# Side-chain choices in a nanobody against polyketide cyclase

The target is polyketide cyclase from Nocardioides.

Target sequence: MVTFTVSVDFAQAPDAVFAYLGDPARRAAWQASLRTVELLTDGPTGVGTAWHDVTWPGVRPRMEITVFEPGVRWAERGTWHGLVVDLTLDFVANGAGTTVRATASTYAPGWRRPLGWGLGLLGPVAARDDLRRAARLLG

Starting nanobody, numbered sequentially along the chain: QLQLVESGGGLVQAGGSMRLSCAASGSIFSIYEGWHRQAPGKQRELVAAIIIGGTYYDDSVKGRFTISRDNTKNTVYLQMNSLKVEDTAVYYCARNSVRNDDLYPYWGQGTQVTVSS

Modelled complex:
């Protein structure tokens, strides 16, 4: 298991940042690796909302919301051929803005261990860059 | 379809060096290119891998083995230095490719590496 944490500041209040980052339909706008998302569930966004992240190489992990606390905490689990990534976003007020703390853990048994290790090395950079892109787009 | 052909195995004295090669036929996107080994009576184990963003080594070979890729020859190498008797095994190269989100494992036939004392 590999775990990393990154933090990025947003100019907007926690509810506004949560509404932007917590919308699966907007993920491809700020996550560089995504071409689009394919929603798998209907109804209001909340725990159990699921989709596929459709990446440029054609990898389509299944994503599911595991924690949905507007303005406070978002968590999701991504799965792909036994590789598991848990991501938690904490939204902490910082003056008039928000600090988003992203914590990710990877589980990669067997031959997948190098992939989990690679996610731990590149994940912090990719997550920080994606969140900074979101901060620019929202601001 | 992809075929993997290992070469370079054989007999070597402890402390010596050997380079294994794995040539691939065909052009495919691979998320994983690696070397595994299986000693008599043991399970096949991961030795080294190339993945997006880096290289991975089992702790037992770190600092002694180097995995590398020659894109022009579509070939992956395992340079093995400071060989130990414990490195004796059949070495298999492996790739895992992705097409339309399906994962396709490919294995070579294996090449024997024997390290004598």
């Amino acid at each position: 298991m590999v775990t990393f944490t990154v933090s990025v500041d947003f100019a907007q209040a926690p509810d506004a940042v949560f509404a932007y980052l917590g919308d699966p339909a907007r993920r491809a706008a700020w996550q560089a690796s995504l071409r689009t998302v394919e929603l798998l569930t209907d109804g209001p966004t909340g725990v159990g909302t699921a989709w596929h992240d459709v990446t440029w190489p054609g990898v389509r992990p299944r994503m599911e919301i595991t924690v949905f606390e507007p303005g406070v905490r978002w968590a999701e689990r991504g799965t792909w051929h036994g590789l598991v990534v848990d991501l938690t976003l904490d939204f902490v007020a910082n003056g008039a803005g928000t600090t988003v703390r992203a914590t990710a853990s990877t589980y990669a048994p067997g031959w997948r261990r190098p992939l989990g290790w690679g996610l731990g090395l590149l994940g912090p950079v990719a997550a920080r860059d994606d969140l900074r892109r979101a901060a620019r787009l929202l601001g | 379809q992809l075929q993997l052909v290992e070469s370079g195995g054989g007999l070597v004295q402890a402390g010596g060096s050997m380079r294994l090669s794995c040539a691939a036929s065909g052009s495919i996107f691979s998320i994983y290119e690696g070397w595994h080994r299986q000693a008599p009576g043991k399970q096949r184990e991961l030795v080294a891998a190339i993945i997006i963003g880096g290289t991975y080594y089992d702790d037992s070979v770190k600092g002694r083995f180097t995995i590398s890729r020659d894109n022009t020859k579509n070939t992956v190498y395992l340079q093995m230095n400071s060989l130990k008797v414990e490195d004796t095994a059949v070495y298999y190269c492996a790739r895992n490719s992705v097409r339309n989100d399906d994962l396709y494992p490919y294995w070579g036939q294996g090449t024997q590496v024997t390290v004598s004392s």

Every structure here is computed, and every binding outcome is inferred from those models rather than measured.

## The binder's CDR loops

Problem: What happens when binder Asp101, in CDR3, changes to the longer Glu?

Solution: The variant is predicted to bind worse. Neither it nor the starting nanobody can be placed reliably on the target, so contacts cannot explain why. The start remains the working design.

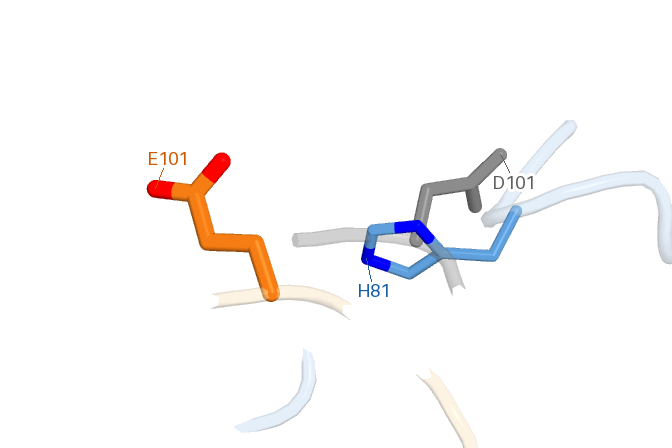
Asp101 to Glu near target His81, with the old binder laid onto the new pose, the old side chain gray, the new one orange and the target blue. Each close-up shows one of several predicted models, with close polar atoms joined by dashes; only those that persist from model to model count as bonds in the text.

Problem: In the binder's CDR2, Ile51 to Val removes one carbon. Does that matter?

Solution: It does, and the nanobody is predicted to bind better. A credible pose appears, with Val51 against Pro114 and Leu115 of a target helix. The smaller side chain may let that helix settle closer. Val51 is kept.

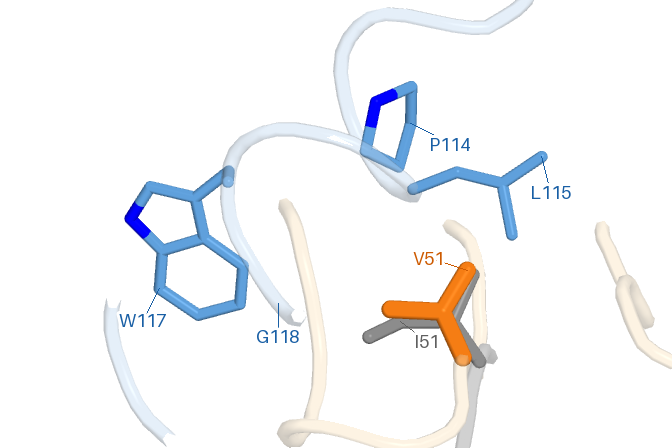
Ile51 to Val beside target Pro114, Leu115, Trp117 and Gly118.

Problem: How does the binder fare with three changes at once: Ile31 to Leu in CDR1, Tyr56 to Met in CDR2 and Asn96 to Leu in CDR3?

Solution: It is predicted to bind more tightly. Position 31 keeps target Trp80 but loses Leu115. Position 56 gives up a hydrogen bond to target Arg113 while staying against Pro114 and Trp117. Position 96, now nonpolar, extends its reach from target Trp111 to Arg112 and Leu115 as well. Binder His36, Pro105 and Trp107 also gather around target Trp111. All three changes carry forward, though none can be credited alone.

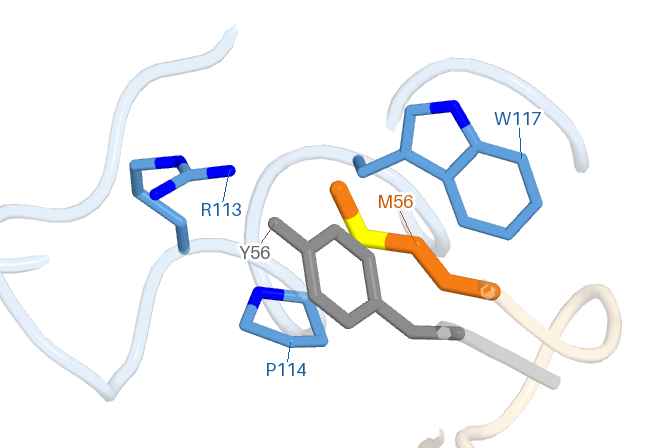
Tyr56 to Met with target Arg113, Pro114 and Trp117.

## Along CDR3

Problem: What does an aromatic ring do here, with binder Leu96 to Phe?

Solution: This design is predicted to bind more weakly. Phe retains target Trp111 but loses Arg112 and Leu115. Binder Leu103 gains contact with target Trp111, while binder Tyr32 and Val51 lose some packing. The ring probably fits less well, and Leu96 stays.

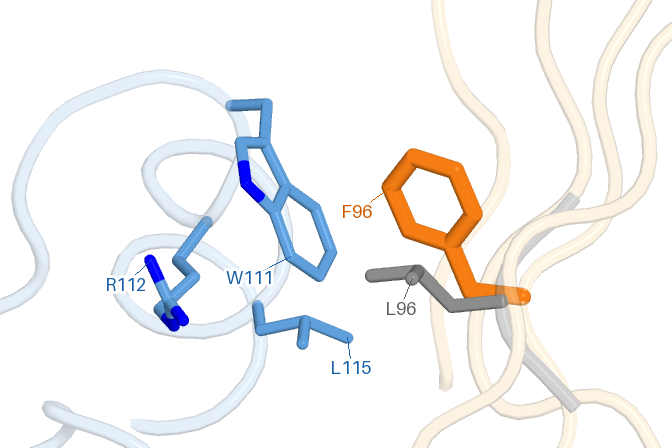
Leu96 to Phe among target Trp111, Arg112 and Leu115.

Problem: At the base of the binder's CDR3, Ala94 to Pro restricts the backbone. Which way does binding move?

Solution: The proline variant is predicted to bind better. Alanine only grazes target Trp111, whereas proline rests against it. Binder Tyr32 gains a hydrogen bond to that tryptophan's backbone, and binder Leu31 replaces Tyr32 on target Leu115, although binder Val98 leaves target Trp80. Proline may both supply nonpolar surface and steady the loop. It joins the working design.

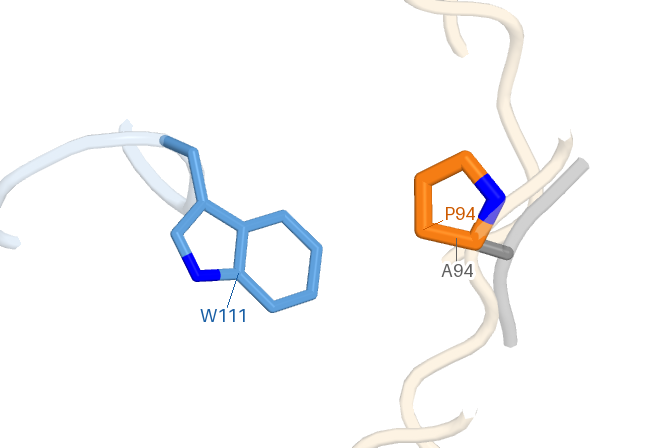
Ala94 to Pro next to target Trp111.

Problem: Binder Asp101 to Leu trades a charge for a hydrocarbon of similar shape. What follows?

Solution: The nanobody is predicted to bind far worse. In the working design, Asp101 lies against target Arg60 and hydrogen-bonds to its backbone and to target Trp80, while its own backbone bonds to target His81. Leucine's side chain cannot form hydrogen bonds, which may explain why no dependable pose remains. Asp101 stays.

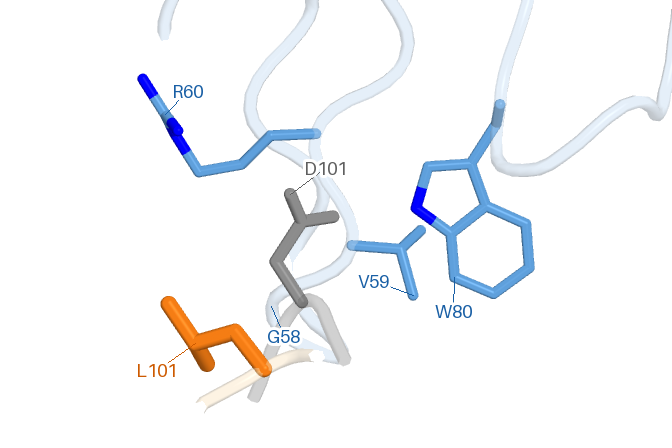
Asp101 to Leu, laid onto the earlier pose, with target Gly58, Val59, Arg60 and Trp80.

Problem: What about binder Pro105 to Leu, further along CDR3?

Solution: The result is predicted to bind much more weakly. Proline sits against target Trp111, but with leucine the model cannot settle on a placement. The proline ring may help shape the loop, and it is retained.

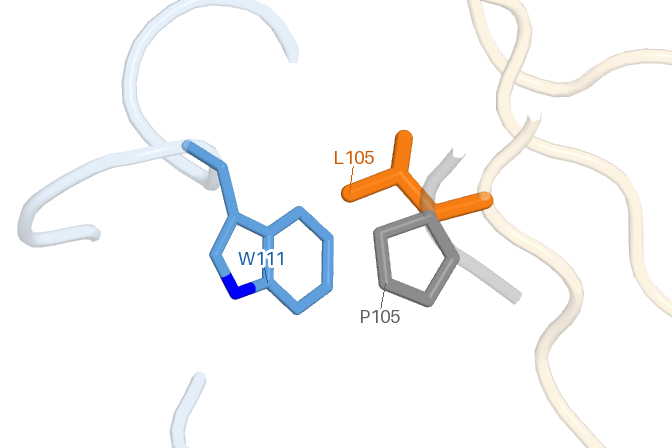
Pro105 to Leu near target Trp111.

Problem: Now that the working design has a defined pose, how does binder Asp101 to Glu fare?

Solution: It is predicted to bind far worse. Glu forms a salt bridge with target Arg60, but the hydrogen bonds to the Arg60 backbone, Trp80 and His81 disappear. Aspartate's short reach seems to matter beyond its charge, so the change is dropped.

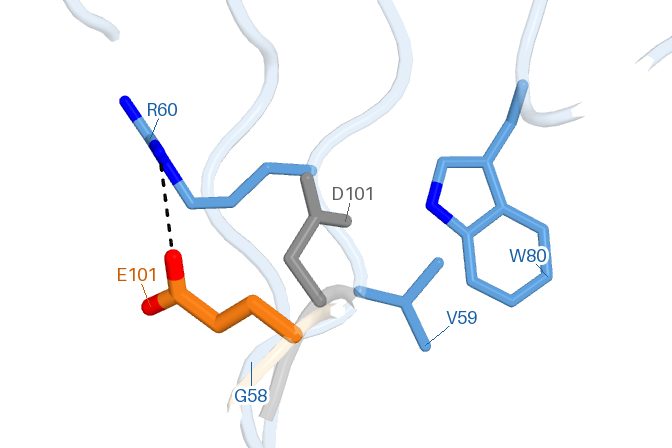
Asp101 to Glu with target Gly58, Val59, Arg60 and Trp80.

Problem: Binder Pro105 to Ile introduces a side chain branched near the backbone. What is the effect?

Solution: This variant is predicted to bind much worse. Ile still meets target Trp111, but binder Pro94 no longer does, and binder Leu31 and Val51 lose target Leu115. New contacts elsewhere, including those of binder Leu46 and Met56 with target Arg113, apparently cannot compensate. Pro105 remains.

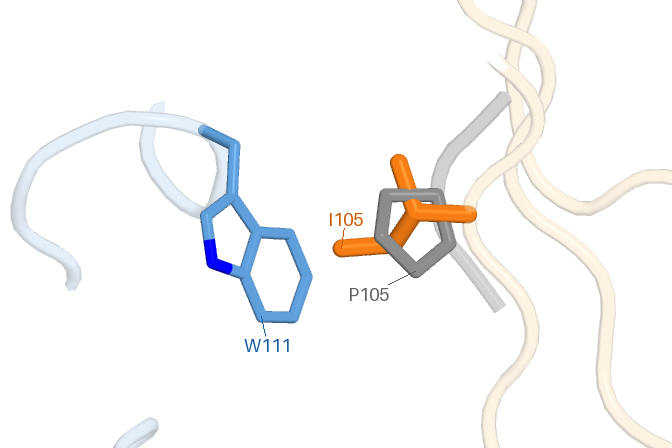
Pro105 to Ile beside target Trp111.

## The loops around the target helix and Trp80

Problem: In the binder's CDR2, what comes of Gly54 to Asp?

Solution: The design is predicted to bind far more weakly. Glycine just brushes target Trp117, and with aspartate the pose becomes uncertain. A charge may be unwelcome near that ring, or the turn may need glycine's flexibility. Gly54 is kept.

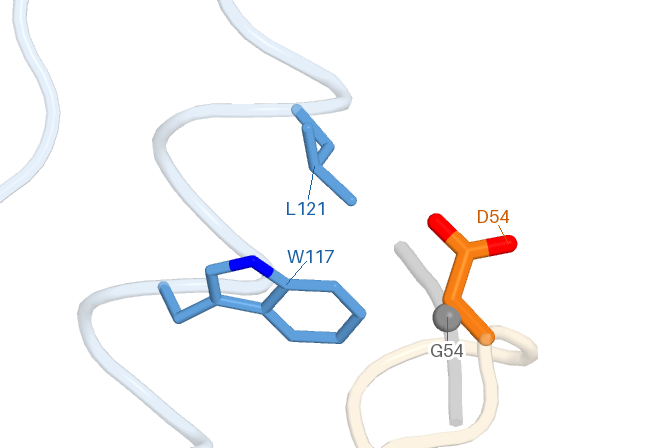
Gly54 to Asp, laid onto the earlier pose, with target Trp117 and Leu121.

Problem: Binder Leu31 to Ile restores the starting CDR1 residue. How does this round go?

Solution: The nanobody is predicted to bind more tightly. Both isomers touch target Trp80 and Leu115, so the benefit may come through neighbors: binder Tyr32 and Leu96 gain packing against target Leu115, and binder Val98 returns to target Trp80. Ile31 enters the working design, suggesting that the earlier triple change did not owe its advantage to Leu31.

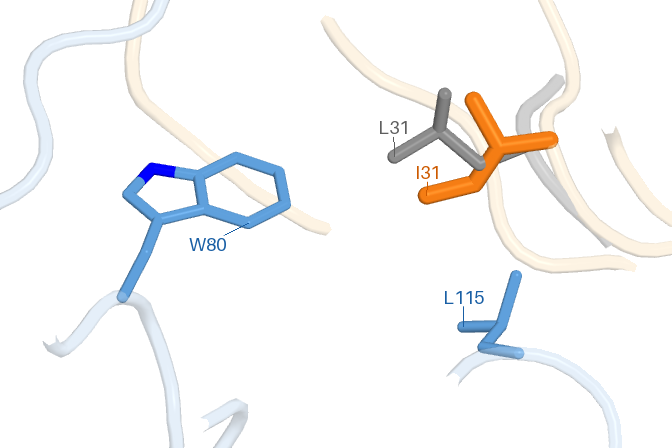
Leu31 to Ile with target Trp80 and Leu115.

Problem: How does the binder's CDR3 respond to Leu96 to Trp?

Solution: The variant is predicted to bind far worse. Leucine's contacts with target Trp111, Arg112 and Leu115 give way to an unreliable pose. Together with the Phe result, this suggests too little room for aromatic rings. Leu96 stays.

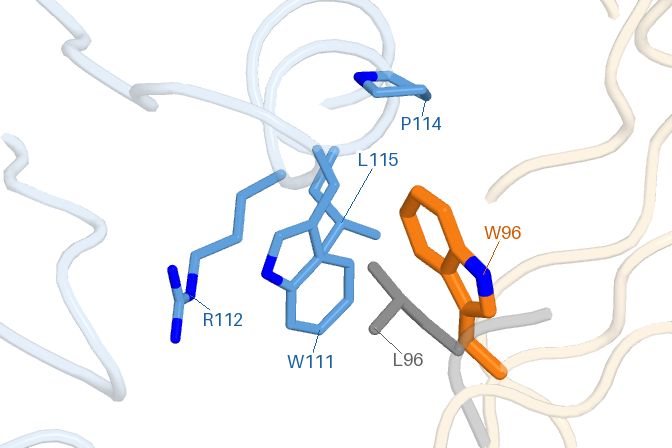
Leu96 to Trp among target Trp111, Arg112, Pro114 and Leu115.

Problem: Binder Pro105 to Phe offers target Trp111 an aromatic partner. What results?

Solution: It is predicted to bind much more weakly. Phe does meet target Trp111, but binder Pro94 loses that contact, and binder Leu96 loses target Arg112 and Leu115. Target Arg113 picks up contacts, including a salt bridge with binder Asp58, which hints at a shifted pose. Proline is kept, its backbone shape apparently mattering more than hydrophobic bulk.

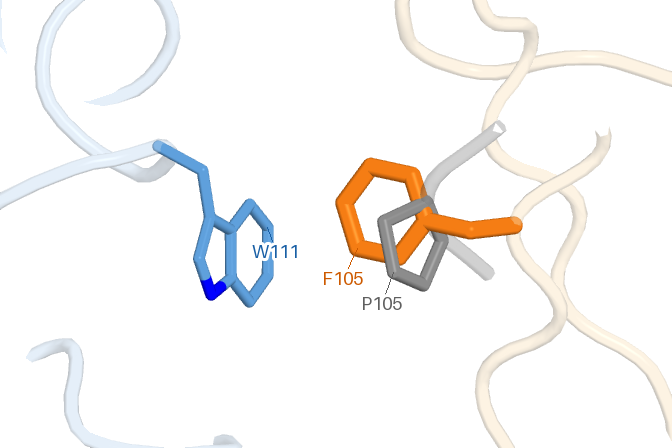
Pro105 to Phe next to target Trp111.

Problem: What happens when Leu103 to Lys adds a positive charge to the binder's CDR3?

Solution: This design is predicted to bind far worse. Leucine lies against target Trp80 and His81, whereas lysine makes only a backbone hydrogen bond to His81. Binder Ile31, Pro94 and Leu96 also lose contacts, despite some gains elsewhere. The target's rings seem to prefer a nonpolar neighbor, and Leu103 remains.

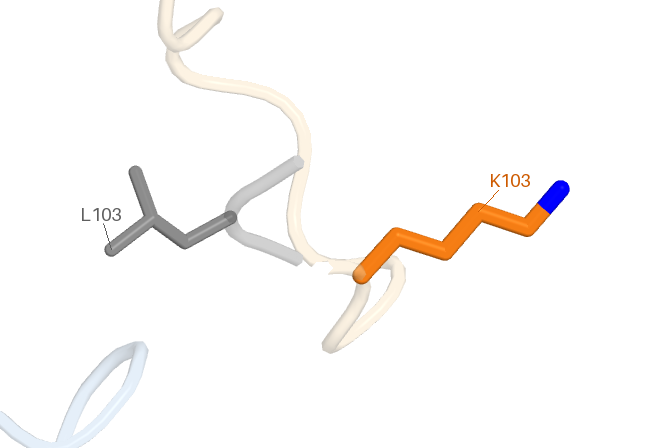
Leu103 to Lys, with the old binder laid onto the new pose and no target residue close enough to draw.

## CDR2 along the target helix

Problem: With its surroundings altered, how does the binder take Val51 to Ile?

Solution: It is predicted to bind much worse. Ile keeps target Pro114 and Leu115 but exchanges Trp117 for Gly118. Binder Tyr32 loses its hydrogen bond, and binder Leu96 and Pro105 lose packing. The extra carbon plausibly nudges the helix out of place, consistent with the earlier round here. Val51 stays.

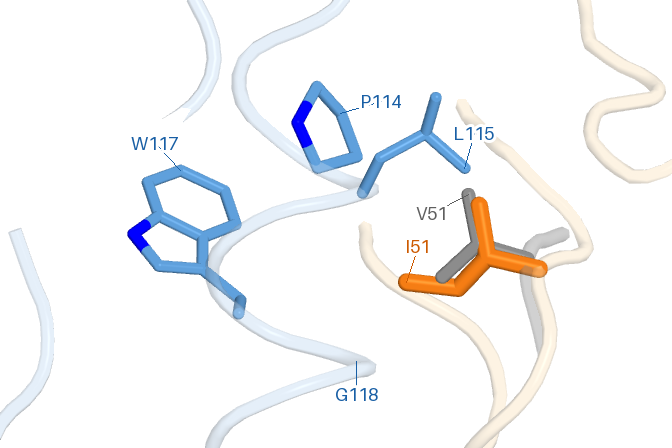
Val51 to Ile beside target Pro114, Leu115, Trp117 and Gly118.

Problem: Binder Ala49 to Ser adds a hydroxyl group. What does that do?

Solution: The serine variant is predicted to bind far more weakly. Both residues touch target Pro114, and the only contact lost is between binder Leu96 and target Leu115. Burying a hydroxyl may be costly, but the contacts do not explain so large an effect. Ala49 is retained.

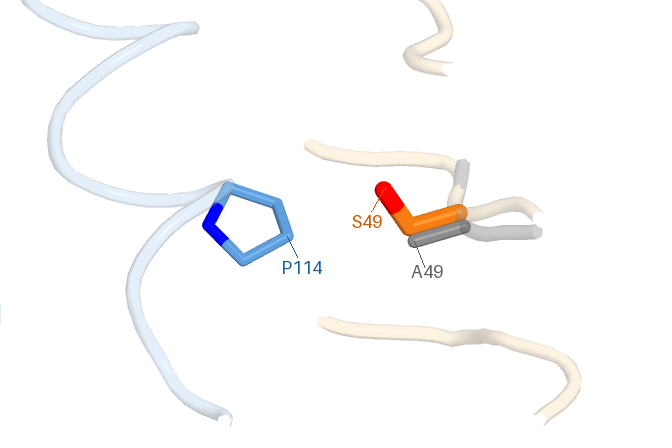
Ala49 to Ser near target Pro114.

Problem: Binder Ile52 to Leu moves a branch without changing size. How does it compare?

Solution: It is predicted to bind much worse. Isoleucine rests on target Leu122, while leucine merely skims Leu119 and Leu122. Binder Tyr32 loses its hydrogen bond, and binder Val51 leaves target Trp117. Branch position appears to govern the fit, so Ile52 stays.

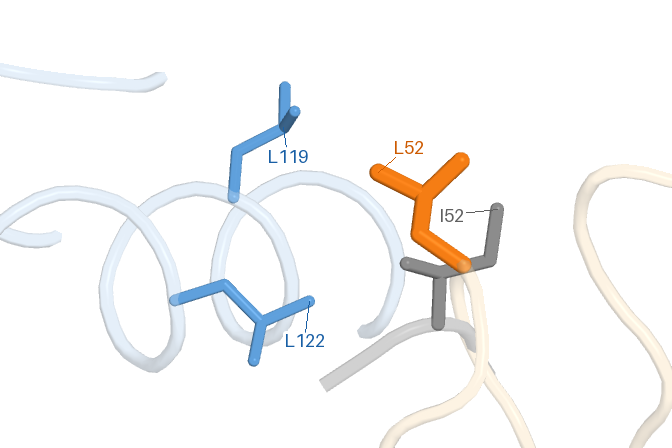
Ile52 to Leu with target Leu119 and Leu122.

Problem: What follows when Gly53 to Gln gives the binder a side chain next door?

Solution: The nanobody is predicted to bind far more weakly. Glycine lightly touches target Gly118, Leu121 and Leu122. Glutamine makes fuller contact with Leu122, but binder Tyr32 loses its hydrogen bond to the backbone of target Trp111. Added bulk may disturb the wider fit, and Gly53 is kept.

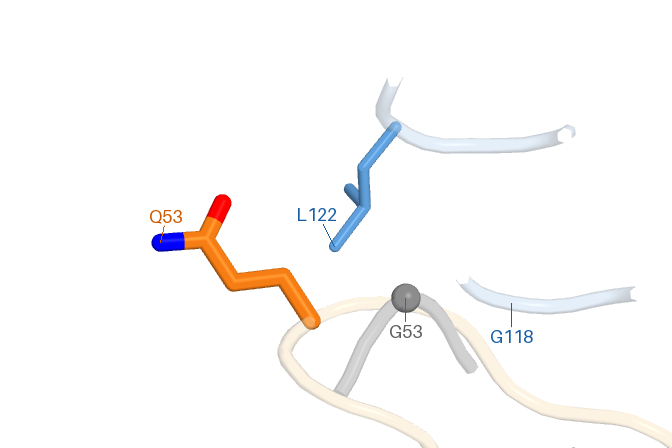
Gly53 to Gln beside target Gly118 and Leu122.

## The whole interface

The best design carries Ile51 to Val, Tyr56 to Met, Ala94 to Pro and Asn96 to Leu. It has a confidently modelled interface and is predicted to bind far better than the start.

Final sequence: QLQLVESGGGLVQAGGSMRLSCAASGSIFSIYEGWHRQAPGKQRELVAAIVIGGTMYDDSVKGRFTISRDNTKNTVYLQMNSLKVEDTAVYYCPRLSVRNDDLYPYWGQGTQVTVSS

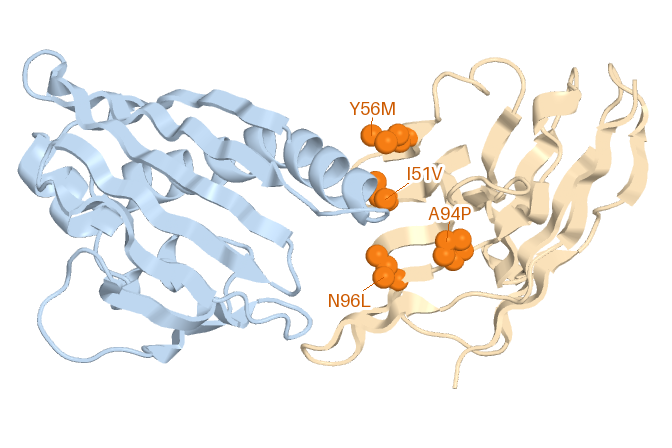
The final complex, with the target pale blue, the binder pale orange and side chains that differ from the start as orange spheres.

The predictions favor a closely fitted, mostly nonpolar binder surface. Target Trp111 is surrounded by binder His36, Pro94, Leu96, Pro105 and Trp107, with binder Tyr32 hydrogen-bonding to its backbone. The target helix from Pro114 to Leu122 suits small binder residues at Ala49 and Val51, nonpolar Ile52 and Met56, and glycines at 53 and 54. Target Trp80 takes branched aliphatic partners in binder Ile31, Val98 and Leu103, while the binder's short Asp101 supplies hydrogen bonds to target Arg60, Trp80 and His81.

In the binder, the predictions disfavor aromatic rings at 96, replacing Pro105 or Asp101, extra bulk at 51 or 53, moving the branch at 31 or 52, and polar or charged side chains at 49, 54 or 103.